A tryptophan, accompanied by phenylalanines, methionines and leucines, marks this largely helical site on a carbonic anhydrase from the Parcubacteria group. The binder is a helical miniprotein of 94 residues. All structures and binding outcomes here are computed rather than measured.

Target sequence: MRYPLIEGVPDALVIHCADPRFQTAFRQFVREGLGVRMPMVLALPGVTSHFGMQAMLPKNWYALKVSIQTMTSRHDVARVILINHDDCKGYAKIAGHLGGLSKIGVAQKKHLHGLAEFVRKEFLPNAQFELYQAHIVGSEVEFEKIL

Starting binder sequence: GMDVLLKFLDVVKEKDEEKWKEAREYLKKQVEKMLDVPMDFEPDSAIEMHELMIEAYEEMIKNFADPDMGEIIKLFEKEIEENKKNIEEFKAMQ

In the starting model, the binder's first two helices lie against target I94, H97, L98 and L101. The following loop reaches target F51, M56, W61 and F118, and the last helix covers target P58 and W61.

## Design 1: F41P

When F41P is introduced into the starting design, predicted binding is essentially unchanged. Binder F41, in the loop, rests on target W61, L64 and F118, whereas proline meets only K121. The pose shifts: binder M2 and L6 leave target I94, while binder M2 and V31 reach target M56, which may offset the lost aromatic packing. The starting design remains the running best.

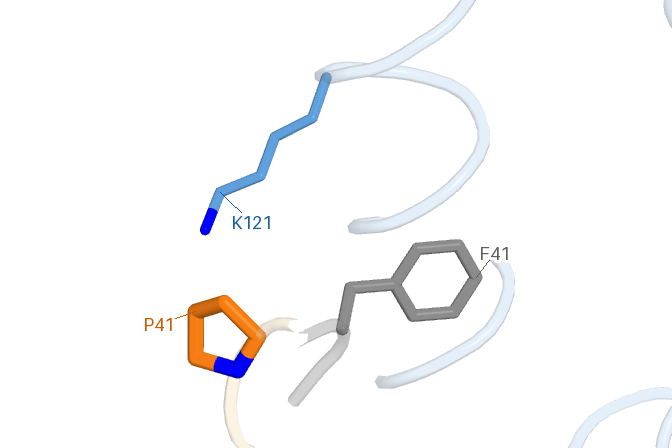
F41P near target K121, with the old binder laid onto the new pose and the old side chain gray, the new orange and target residues blue. Here and below, any dashes link polar atoms that lie close in one sampled model; only those that persist from model to model count as bonds in the text.

## Design 2: M49A/E89M

Compared with the running best, the M49A/E89M variant is predicted to bind more weakly. In helix 3, binder M49 lies against target M56, but alanine only grazes A55. In helix 4, binder E89 contacts target P58, while methionine finds no stable partner. The pose shifts as in design 1. Either lost contact could be responsible, and neither edit is kept.

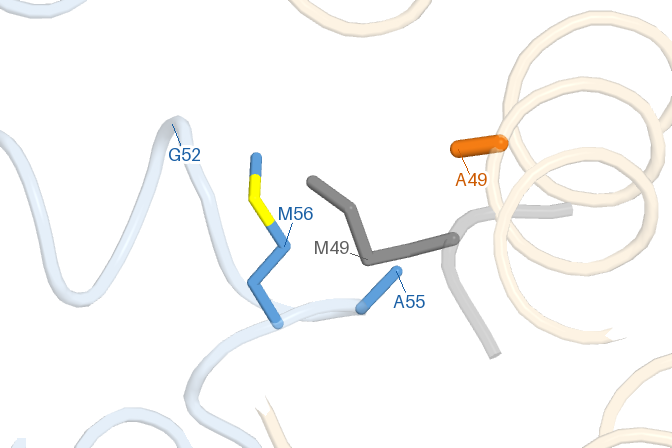
M49A with target G52, A55 and M56.

## Design 3: R24K

The predicted binding call for R24K is a loss. Arginine and lysine at this helix 2 position both lie against target L98, and the variant even adds a salt bridge from binder D36 to target K103. The contacts do not explain the decline. Arginine stays.

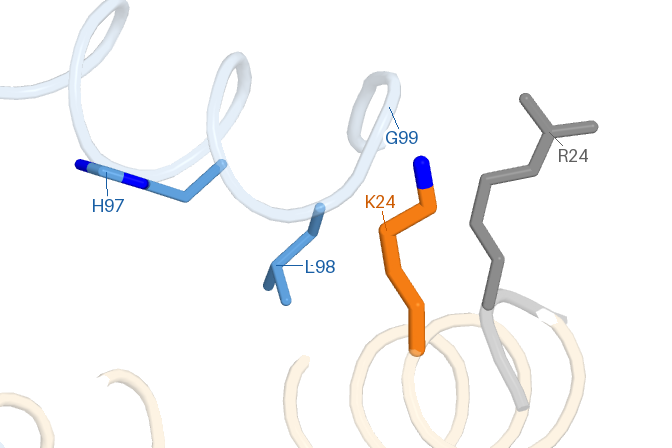
R24K with target H97, L98 and G99.

## Design 4: L9Y

The L9Y variant is expected to show far weaker binding than the running best. Binder L9, in helix 1, only brushes target H97 and L98, yet with tyrosine the complex cannot be modelled reliably. The larger, polar-tipped ring may crowd the interface or the binder's own core. Leucine is retained.

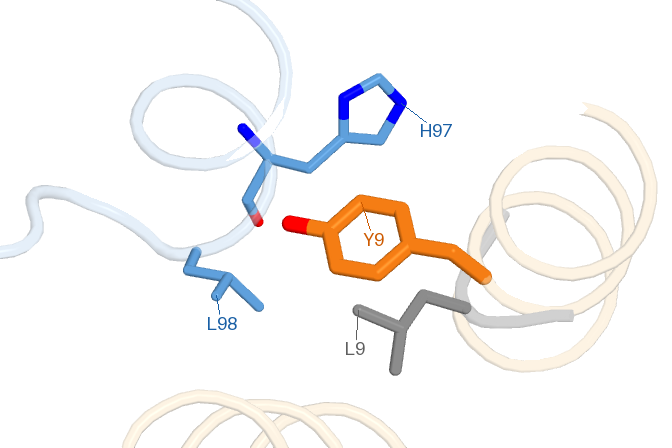
L9Y laid onto the earlier design's pose, with target H97 and L98.

## Design 5: N86Q

Introducing N86Q leaves predicted binding about where it was. Binder N86, in helix 4, rests on target P58, whereas the longer glutamine makes no lasting contact. The shift toward target M56 seen in designs 1 and 2 recurs, so the P58 contact appears dispensable in that pose. The edit is not carried forward.

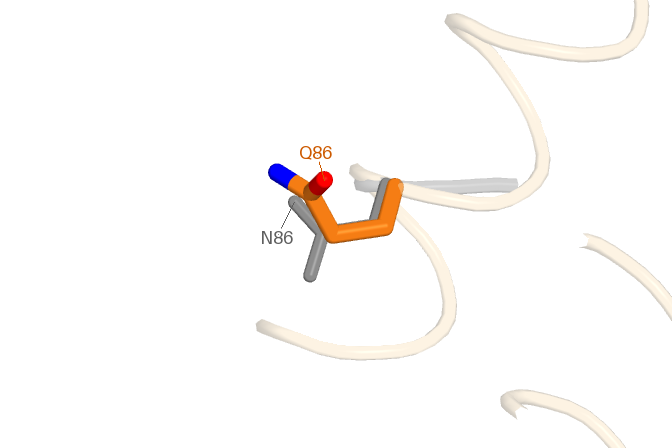
N86Q with the old binder laid onto the new pose and no target residue near enough to draw.

## Design 6: D40N/E42I

Set against the running best, D40N/E42I is predicted to bind more tightly. Neither aspartate nor asparagine at binder loop position 40 holds a target contact. Binder E42 gives up its salt bridge with target K121, and isoleucine lightly touches W61. Binder L35 also loses its backbone hydrogen bond to target H111. Shedding negative charge beside a hydrophobic patch may help, but the contacts show no clear gain and the edits cannot be separated. This design becomes the running best.

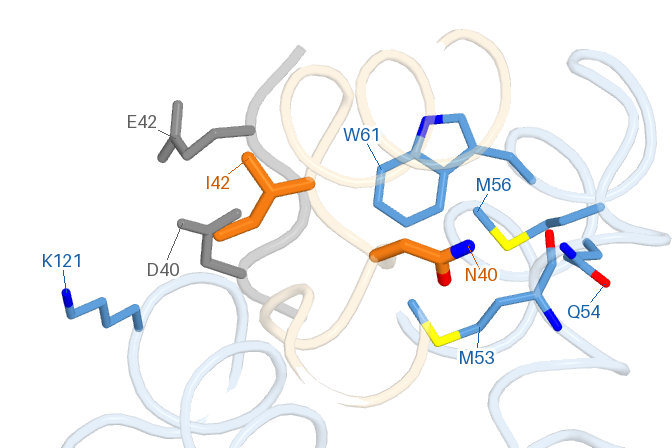
D40N/E42I with target M53, Q54, M56, W61 and K121.

## Design 7: L35I/D36G

For L35I/D36G, the computed call is a large loss. At the end of helix 2, binder L35 sits against target Y91 and A107, and binder D36 pairs with target K103. The variant has no dependable placement. Isoleucine branches close to the backbone, while glycine removes the charge and loosens helices, so either could unsettle this segment. Both edits are discarded.

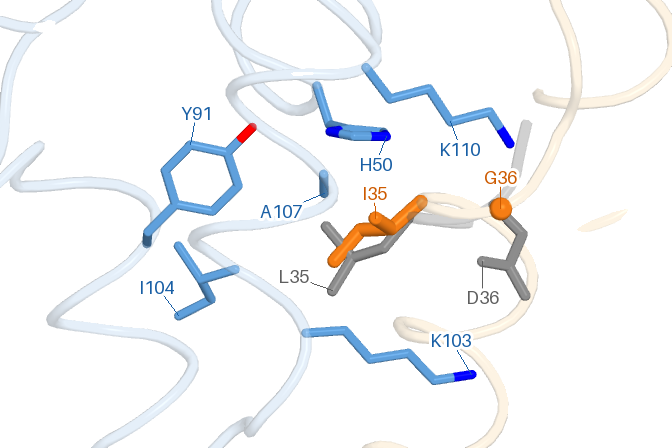
L35I/D36G laid onto the earlier design's pose, with target Y91, K103, I104 and A107.

## Design 8: V31A

The V31A variant is expected to bind on par with the running best. Binder V31, in helix 2, nestles among target I94, L98 and L101; alanine keeps L101 and meets target M53. At target L98, binder L6 gains contact as binder L27 loses it, and binder L35 regains its hydrogen bond to target H111. These adjustments seem to compensate for the smaller side chain. Valine stays.

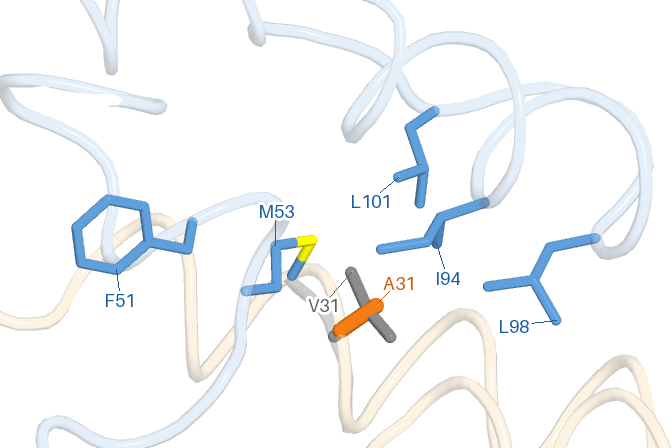
V31A with target M53, I94, L98 and L101.

## Design 9: M2L

When M2L enters the running best, predicted binding improves. Binder M2, at the start of helix 1, lies on target I94; leucine instead forms a backbone-to-backbone hydrogen bond with target M56. Binder L35 also reaches target I104, and binder I42 reaches target G114. Methionine made the same hydrogen bond in earlier shifted poses without benefit, so the gain may reflect better overall seating. M2L is carried forward.

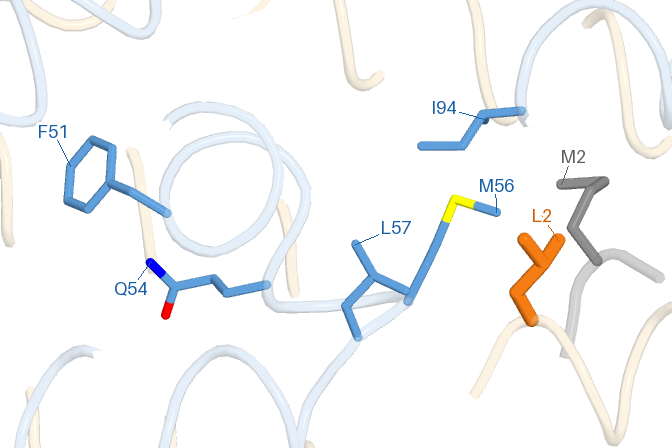
M2L with target M56, L57 and I94.

## Design 10: A46P

Relative to the running best, the A46P variant is modelled as the tighter binder. Binder A46, early in helix 3, skims target Q54, and proline skims both Q54 and F51. Larger changes occur nearby: binder M39 trades target K110 for G52 and H111, and binder I42 gains a backbone hydrogen bond to target K121, although binder M34 and L35 lose contacts. Proline, often tolerated near the start of a helix, may stiffen the backbone and position the preceding loop. A46P joins the running best.

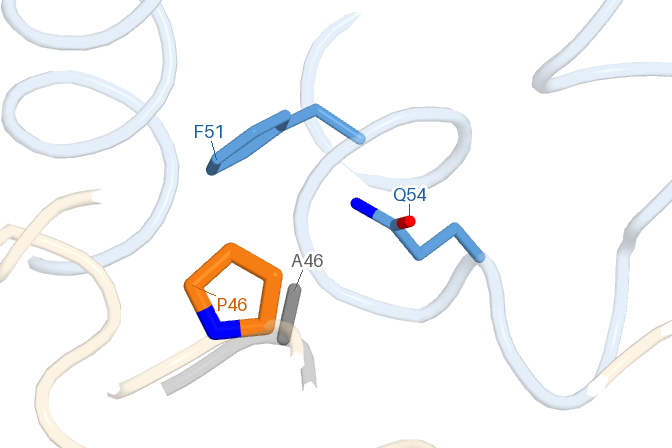
A46P with target F51 and Q54.

## Design 11: V31Y/E32T

The predicted call for V31Y/E32T is a severe loss. In helix 2, binder V31 now fits against target M56, L98 and L101, while binder E32 lies along target L101 and hydrogen-bonds to the backbone of S102. No credible pose emerges for the variant. Tyrosine may overfill a space that accepts valine or alanine, and threonine may be too short to reach S102. Their shares are unresolved, and neither is kept.

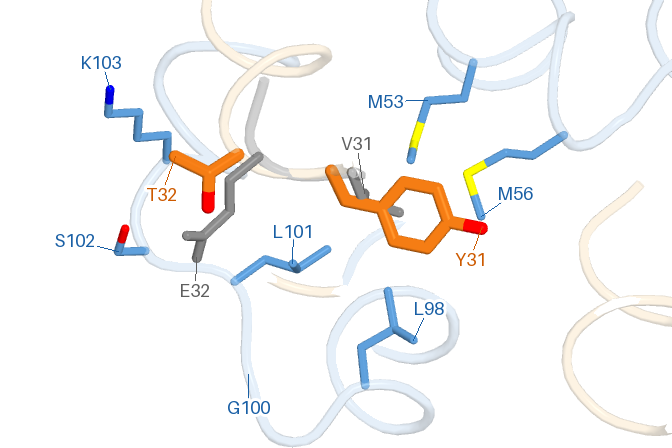
V31Y/E32T laid onto the earlier design's pose, with target M56, L98, L101 and S102.

## Design 12: N86V

The N86V variant is expected to bind far more weakly than the running best. Binder N86 now has only a glancing contact with target W61, too little to explain why valine yields no reliable complex. Since glutamine was tolerated in the starting design, this helix 4 position may prefer a polar side chain without branching next to the backbone. Asparagine remains.

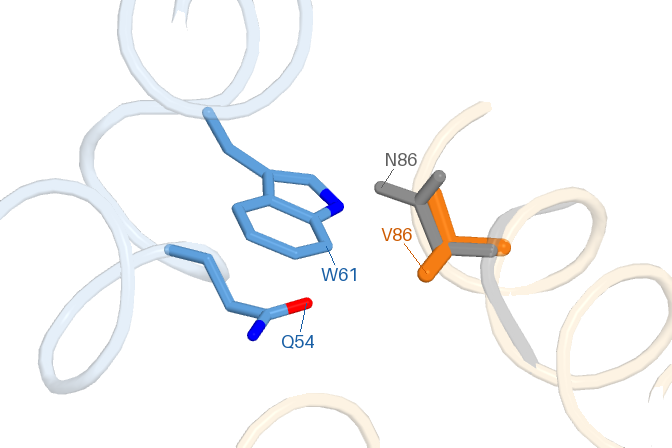
N86V laid onto the earlier design's pose, with target Q54 and W61.

## Design 13: G1L

With G1L in the running best, predicted binding weakens sharply. Binder G1, at the amino terminus, just touches target M56 and P58, and the leucine variant cannot be placed with confidence. A bulky side chain may obstruct the close approach that lets neighbouring binder L2 hydrogen-bond to target M56. Glycine is retained.

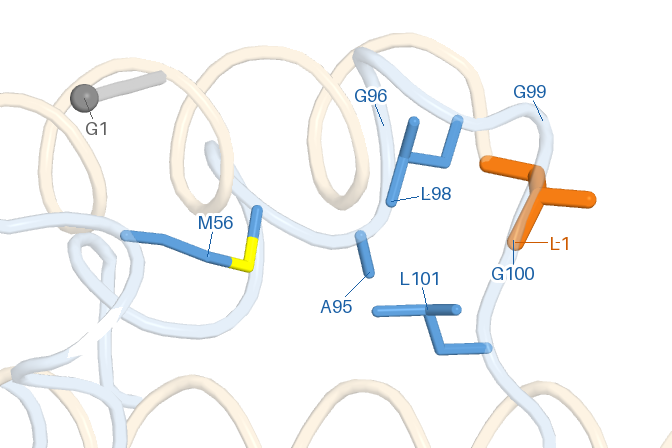
G1L laid onto the earlier design's pose, with target M56, L98, G99 and L101.

## Design 14: I42A

Between I42A and the running best, the variant is predicted to bind much more weakly. Binder I42 by now lies against target F51, E117, F118 and K121, with a backbone hydrogen bond to K121. Alanine sustains none of this. In helix 3, binder M49 also loses target M53 and A55, and binder H50 loses its hydrogen bond to target Q54. Isoleucine's hydrophobic bulk appears to anchor the loop, and it stays.

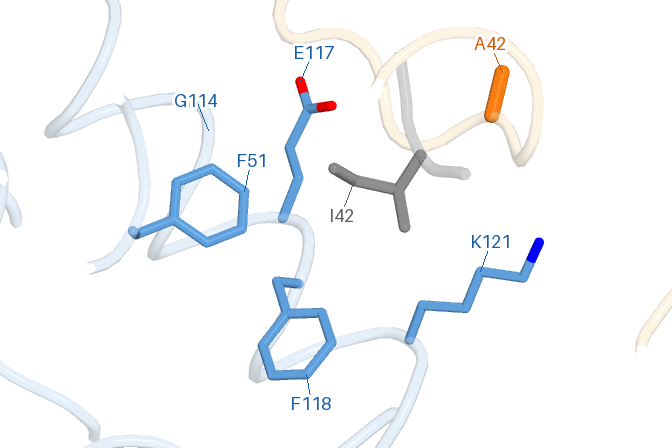
I42A with target F51, E117, F118 and K121.

## Design 15: L5A

The L5A variant is expected to show weaker binding than the running best. Binder L5, in helix 1, makes faint contact with target M56, which alanine loses. Binder L2 gains target I94 and binder M53 gains target M56, but binder M39 leaves target H111. Leucine may support the binder's own packing more than the interface itself. The edit is dropped.

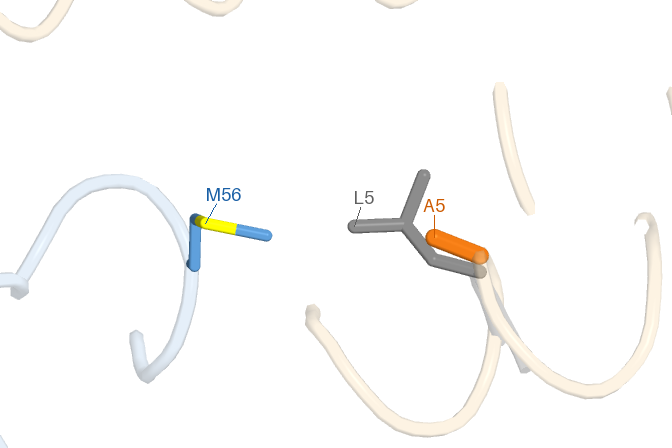
L5A with target M56.

## What the target wants from a binder

The overall best is design 10, carrying M2L/D40N/E42I/A46P. It has a confidently modelled interface and is predicted to bind far better than the starting design.

Final binder sequence: GLDVLLKFLDVVKEKDEEKWKEAREYLKKQVEKMLDVPMNFIPDSPIEMHELMIEAYEEMIKNFADPDMGEIIKLFEKEIEENKKNIEEFKAMQ

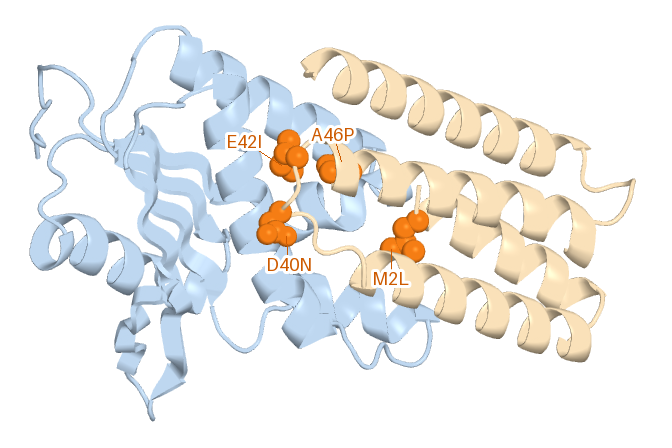
The whole final complex, with the target pale blue, the binder pale orange and side chains that differ from the start as orange spheres.

The predictions favor a mainly hydrophobic interface. Binder position 42 needs nonpolar bulk, here isoleucine, against target F51 and F118, with proline at 46 just beyond the loop. Helix 2 offers a small aliphatic residue at 31 and leucine at 35 to the surface around target L101. Leucine is preferred at binder position 2, whose backbone pairs with target M56.

In the final model, binder M39 covers target F51 and H111, binder M49 meets target M53 and A55, and binder F90 lies on target W61 and F118. Polar links join binder E32, D36, H50 and E89 to target S102, K103, Q54 and K65, respectively. None of these binder residues was edited alone.

The predictions disfavor added bulk at binder positions 1 and 9, alanine at 5 or 42, lysine at 24 and valine at 86, as well as the pairs M49A/E89M, L35I/D36G and V31Y/E32T. They also favor caution at positions that scarcely touch the target, since several of the largest predicted losses arise there.